The site on this target, an SDR family NAD(P)-dependent oxidoreductase from Chryseobacterium, poses a mixed chemical problem. It offers the edge of a β-strand, whose backbone needs hydrogen-bond partners, beside a largely hydrophobic surface with polar and charged residues at its rim. A binder has to deal with all of these at once.

Target sequence: MKTLSGNASLITGSGNSGIGHATSKEISAQGAKVITAGHNEEKLKKSASQLNILGLVPDQSQLKSMNKLVENVNKEFQKIDILLIIGSPFLKI

Starting minibinder, 76 residues: SVDFELEARDEAAADRVIEVVIRAARSVGARKLIVQADGIYLRVRVSPSTAERLERALRRIARANGMRLRRLPPPN

A model of the two together, with the target as the first chain:
Amino acid sequence: MKTLSGNASLITGSGNSGIGHATSKEISAQGAKVITAGHNEEKLKKSASQLNILGLVPDQSQLKSMNKLVENVNKEFQKIDILLIIGSPFLKI
Amino acid sequence: SVDFELEARDEAAADRVIEVVIRAARSVGARKLIVQADGIYLRVRVSPSTAERLERALRRIARANGMRLRRLPPPN
């Protein structure tokens, strides 16, 4: 049984590193809908294609504000249940 | 909100538990979960209502993986 079925996840920074790709793969394998976002378009698109998930390249306002990125994703996909920030984040906790 | 921090011995150790932490948080009913993986640190933000249940789960994960758990002070 997949423990994340019915969940939507936004993973940022994942297209730029092996850990982001591996984590996106693991979360998707647990049944979550995964959206991956990162600033390197070529690496992001390659990773997203390999995993058959959605890749988003943030625009300038979204790069400056995690809230704006989340708002855009929520408009497209209704909800985000899990936000994972990998590496040097847009937003410090 | 309430912020927790797990500190691993190295980055690979922190990376290995990212999915485990996410699944544990969801299993205790955390909603609108925020997780940050920052080097040897893994930080989790949850609502106050689920914080106690999550802390117990994170303590188990920390013990099993040789990590330190602490509750971060609230942002200003």

The binder's second strand, through L33, V35 and A37, pairs with the target's backbone at D81, L83, I85 and G87. Its first helix lies against the target's L4, I19, E26, Q30, I82 and L84, and its third strand runs near the end of the target chain.

The structures here are computed, and every effect on binding is a judgment drawn from a model's assessment of the interface, with nothing measured. Replacements are always in the binder, and each mutant is compared with the parent, the best design up to that point.

## Mutant 1

Q: What follows from E19D in the first helix and L33V in the second strand?

A: The pair is predicted to be tolerated, with no real change, and the parent stays. Binder D19 still holds a negative charge near target E26. Binder V33 keeps its backbone hydrogen bonds but no longer reaches target I82. Binder R23 gains a salt bridge to target E26 while binder I22 leaves target L4, so gains and losses may cancel.

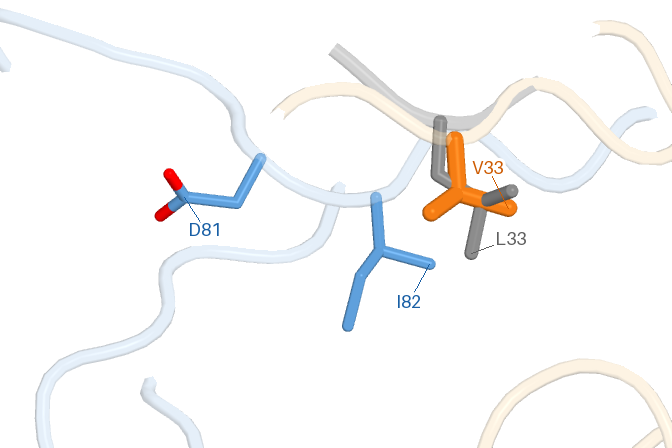
L33V beside target D81 and I82, with the old side chain gray, the new one orange and target residues blue, as in all close-ups. These views use one predicted model apiece and draw its polar contacts as dashes; some don't hold up in repeat predictions, and the text doesn't count them.

## Mutant 2

Q: How does the binder fare with I22M, V35M and R45F?

A: Computed binding goes down sharply, and the model cannot place the binder reliably. In the parent, I22 sits against target L4, I27 and I82, V35 rests on target L84, and third-strand R45 only grazes target I93. Flexible methionines may fill these hydrophobic spaces less well than compact, branched residues, but no single replacement can be blamed.

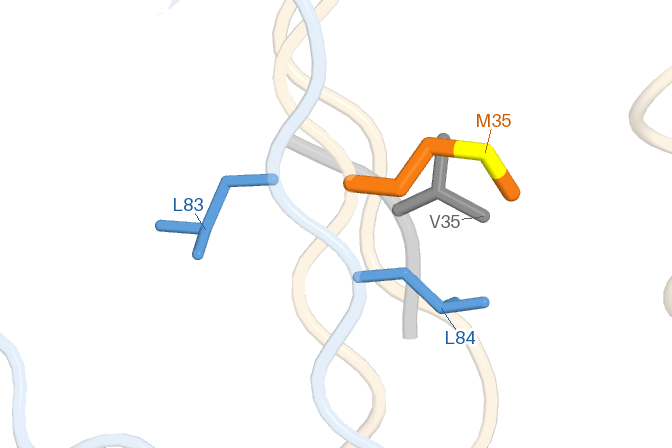
V35M with target L83 and L84.

## Mutant 3

Q: What do A37Q and D38H do at the end of the second strand?

A: Predicted affinity is higher, and this mutant becomes the parent. Binder Q37 preserves the strand pairing, meets target I86 and hydrogen-bonds to the backbone of target G87. Where binder D38 hardly reached the target, H38 bonds to the backbone of S88 and lies against S88, P89 and F90. A ring that can also hydrogen-bond plausibly suits this target loop, although either replacement could contribute.

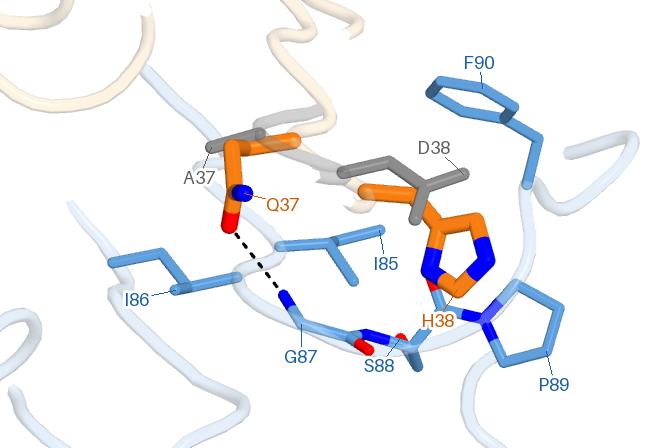
A37Q and D38H along target I85 to F90.

## Mutant 4

Q: What is the effect of I18V in the first helix together with L33M?

A: This mutant is expected to be a weaker binder and is set aside. Binder V18 still touches target L84 and adds target I19, while M33 keeps the contacts of leucine. Binder R26 loses its hold on target I82, but otherwise the contacts offer little explanation.

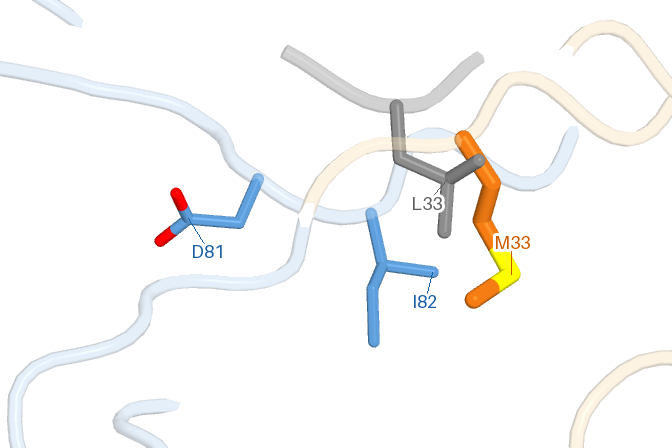
L33M near target D81 and I82.

## Mutant 5

Q: How do E19V and R23K, a helical turn apart, affect the design?

A: Computed binding goes up, and both are carried forward. Binder V19 still lies against target E26 but brings no like charge to it. Binder K23 keeps target Q30 and trades L4 for T3. Relief of repulsion is the likely reason, consistent with the lack of gain when aspartate keeps the charge, though the lysine's share is unknown.

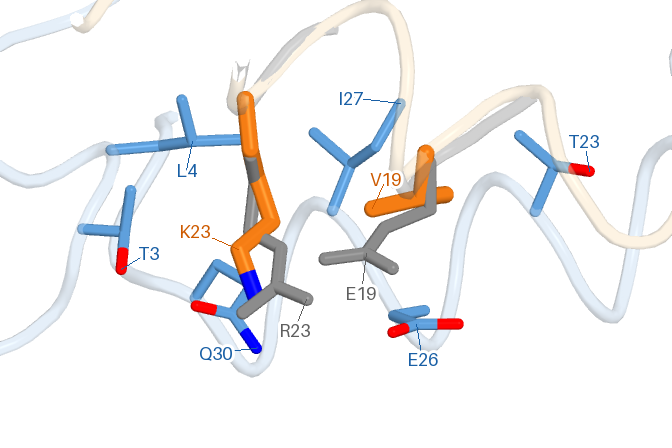
E19V and R23K facing target T3, L4, E26 and Q30.

## Mutant 6

Q: What happens with D15N in the helix and L33V and I34L in the strand?

A: Predicted affinity is essentially unchanged, so the parent is retained. Binder N15 touches target I19 as aspartate did, and V33 again gives up target I82 while keeping the backbone pairing. Binder L34 stays on target L83 and exchanges I93 for I85. The side-chain contact at position 33 appears dispensable.

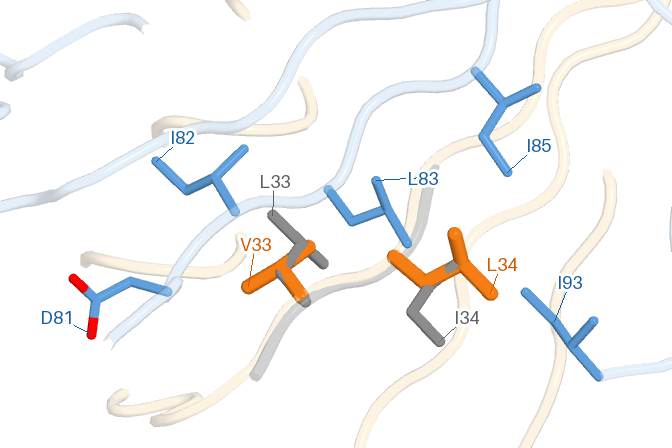
L33V and I34L with target I82, L83, I85 and I93.

## Mutant 7

Q: What comes of I34E, V35Q and the third-strand replacement R43L?

A: The set is predicted to be severely damaging and is dropped. The strand pairing survives, but binder E34 and Q35 now press polar groups against target L83 and L84, probably shedding water with little in return. Binder L43 moves from target F90 to I93, and binder Q36 loses target F90 and its hydrogen bond to the backbone of L91.

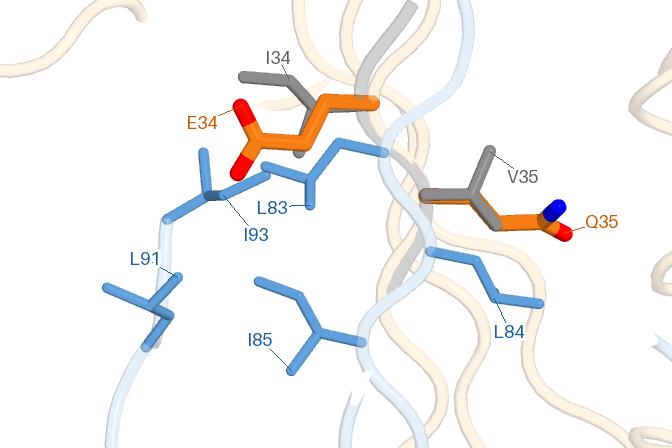
I34E and V35Q against target L83, L84, I85 and I93.

## Mutant 8

Q: How does the binder respond to I22N and R45I?

A: Computed binding falls steeply, leaving no trustworthy bound structure. The parent's I22 nestles against target L4 and I82, and its R45 now hydrogen-bonds to the backbone of target I93. Asparagine is a poor chemical match for the first spot and isoleucine's side chain cannot make that bond, so either could be responsible.

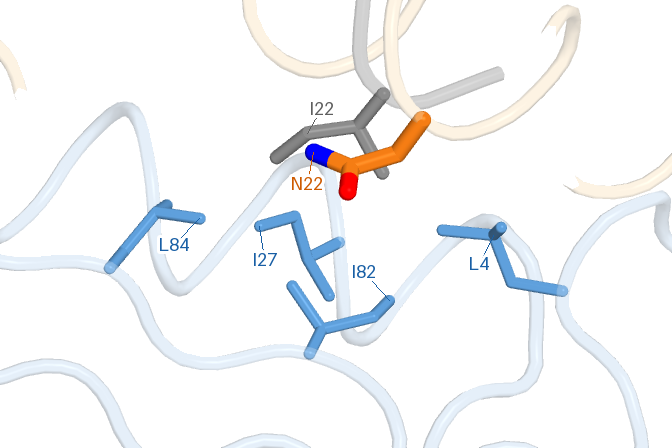
I22N among target L4, I27, I82 and L84.

## Mutant 9

Q: What results from R26E in the helix and I34S in the strand?

A: Predicted affinity is lower, and neither is kept. Binder E26 still hydrogen-bonds to target N7 and touches L4, but loses I82. Binder S34 scarcely reaches target L83 and I93, which isoleucine covered. Both take hydrocarbon away from a nonpolar surface, a plausible cause of the decline.

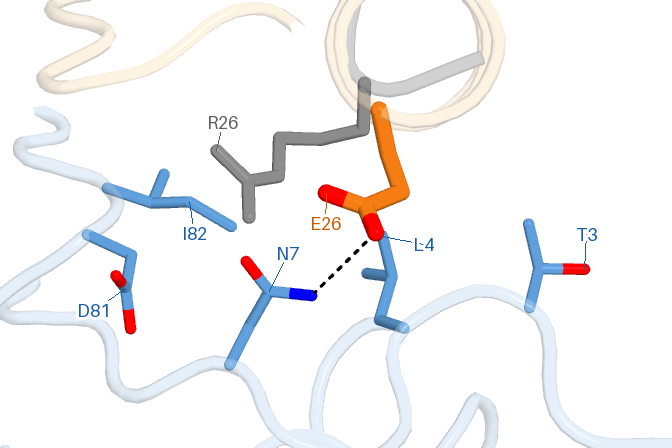
R26E near target L4, N7, D81 and I82.

## Mutant 10

Q: What do D15S, K23R and R45P do together?

A: A much weaker binder is expected, and its position on the target is uncertain. The parent's D15 touches target I19, and its K23 touches target T3 and Q30. Arginine at 23 is compatible with docking in the starting design, so suspicion falls on the others, especially proline, which lacks a backbone NH and may disrupt the binder's third strand.

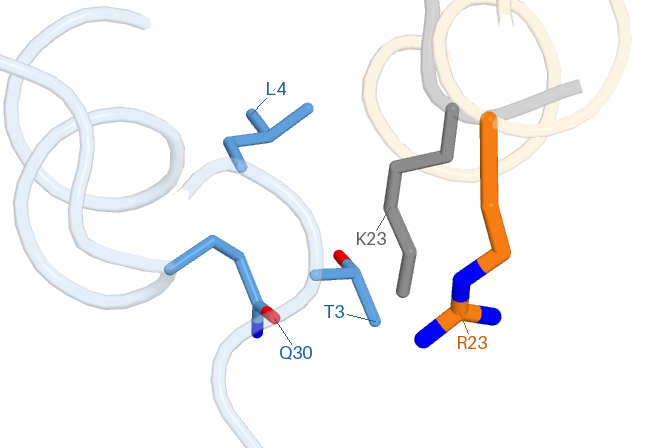
K23R with target T3, L4 and Q30.

## Mutant 11

Q: What is the outcome of the strand replacements L33F, V35M and R45L?

A: Computed binding goes down, and the parent stands. The backbone pairing holds, but binder M35 leaves target L84, and L45 merely touches target I93 where arginine made a hydrogen bond. Binder I22 and R26 both lose target I82, and R26 also loses N7. New contacts with target I27 and D81 seem not to compensate; the larger strand residues may be displacing the helix.

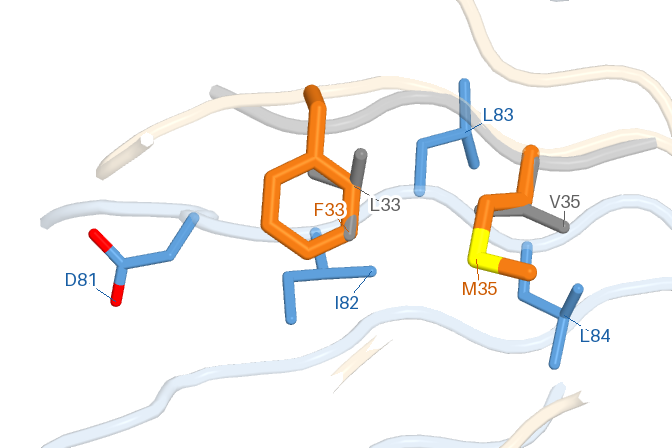
L33F and V35M beside target D81 to L84.

## Mutant 12

Q: How does the design fare with R26K, I34L and the loop replacement K32N?

A: The combination is predicted to be advantageous and becomes the parent. Binder K26 retains target L4, I82 and the hydrogen bond to N7, while N32 only brushes target K79 to D81. Binder L34 shifts from target I93 to I85, and binder Q37 loses target I86. These modest changes do not clearly explain the gain, and I34L also appears in the neutral mutant 6.

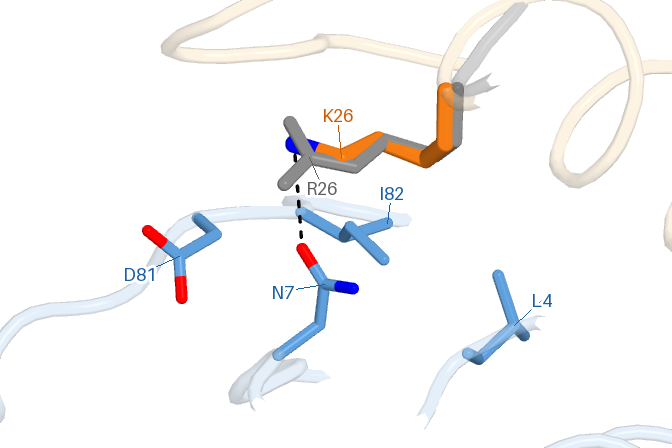
R26K with target L4, N7, D81 and I82.

## Mutant 13

Q: What follows when K23R and Q37A restore two starting residues, alongside R45Q?

A: Predicted affinity is higher, and all three are carried forward. Binder R23 hydrogen-bonds to target T3 and keeps L4 and Q30. Binder A37 gives up glutamine's extra bond to target G87 but retains the pairing, and Q45 grazes target I93 as arginine does in this parent. Binder V19 gains target I27, and L34 gains I93. Glutamine at 37 evidently is not essential, which hints that H38 matters more in mutant 3.

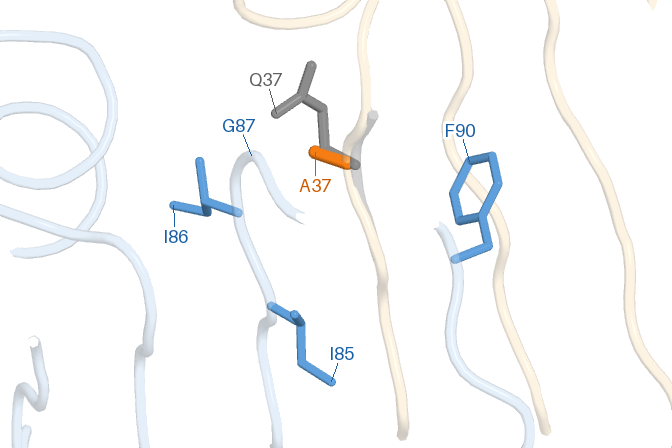
Q37A next to target I85, I86, G87 and F90.

## Mutant 14

Q: What is the effect of D15S, R23Y and the second-strand replacement Q36E?

A: Predicted affinity is far lower, and the mutant is discarded. Binder S15 still touches target I19, but Y23 lacks the hydrogen bond to target T3. Binder E36 keeps only target I85, losing F90, L91 and the bond to L91's backbone. Glutamine's amide can donate to a backbone carbonyl whereas a carboxylate cannot, which may account for part of the loss.

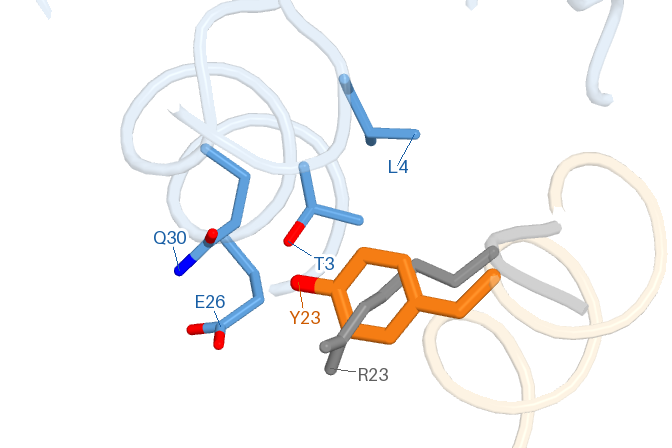
R23Y with target T3, L4, E26 and Q30.

## Mutant 15

Q: What happens with V19M and the third-strand replacement Y41I?

A: This mutant is expected to be a weaker binder, so the parent remains. Binder M19 adds target T23 to E26 and I27, but neighboring binder R23 abandons target T3 and L4 for a salt bridge with target E26. Binder I41 still touches target F90, without an aromatic ring. Either the rearrangement or the missing ring could be costly.

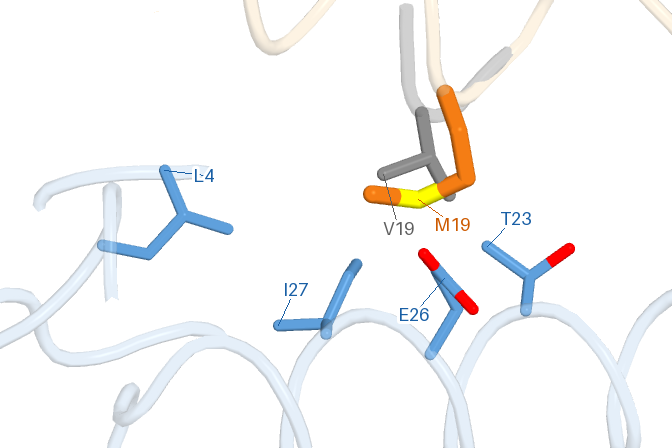
V19M near target T23, E26 and I27.

## Mutant 16

Q: How do V35P and Y41F affect the design?

A: The pair is predicted to be heavily damaging and is not kept. Binder P35 touches target I82, L83 and L84, but having no NH it loses the backbone bond to L83. Binder K26 and H38 also lose target I82 and P89, respectively. Since binder F41 stays on target F90, the interrupted strand pairing is the likelier cause.

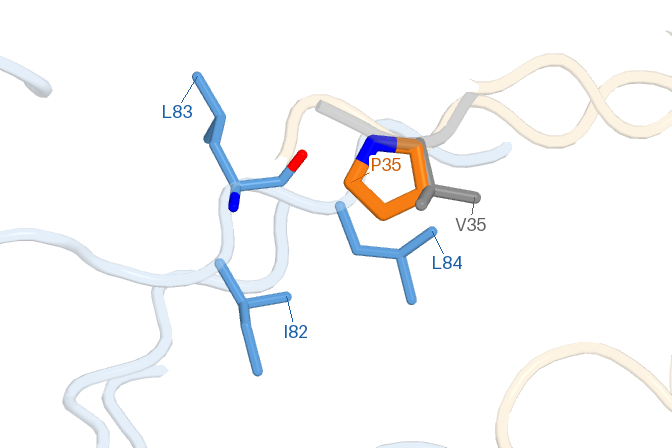
V35P against target I82, L83 and L84.

## Mutant 17

Q: What comes of L33F, Y41M and R43K?

A: Computed binding goes down a long way, and the parent is retained. Binder F33 keeps leucine's contacts, and M41 and K43 both still touch target F90. Although binder N32 gains a bond to the backbone of target I80, the helix loses ground: V19 leaves target I27, and R23 leaves L4 and Q30. As in mutant 11, bulk at 33 may disturb the helix, though L33F is never tested alone.

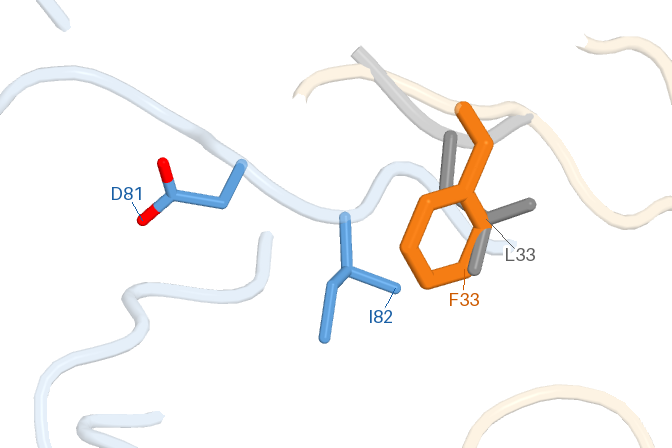
L33F beside target D81 and I82.

## The resulting design

The best design overall is mutant 13, which differs from the start by E19V, R26K, K32N, I34L, D38H and R45Q. It has a confidently modelled interface and is expected to be a much stronger binder than the starting design.

Final sequence: SVDFELEARDEAAADRVIVVVIRAAKSVGARNLLVQAHGIYLRVQVSPSTAERLERALRRIARANGMRLRRLPPPN

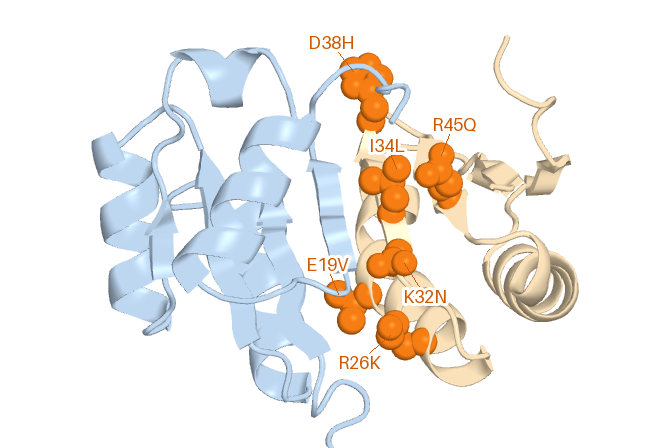
The whole final complex, with the target pale blue, the binder pale orange and side chains that differ from the start as orange spheres.

## What this target wants

The predictions favor a binder strand that pairs without interruption, through positions 33, 35 and 37, with the target's edge from D81 to G87. They favor leucine or valine at 33, leucine or isoleucine at 34 over target L83, and valine at 35 on target L84, while alanine suffices at 37. Toward the target's S88 to L91 loop, they favor binder Q36 and H38, which combine packing with bonds to the backbone, and Y41 and R43 against target F90.

On the binder helix, the favored pattern is isoleucine at 18 and 22 on the hydrophobic surface and a compact, uncharged residue at 19 beside target E26. Long, basic side chains at 23 and 26 can cover target L4 while their tips reach T3 and N7.

The predictions argue against proline in the strands, polar residues at 22, 34 or 35, and acids at 19, 26 or 36. They also disfavor methionine or phenylalanine at 33, methionine at 22 or 35, and hydrophobic residues at 45. Because every mutant combines replacements, each preference for a single position remains an inference.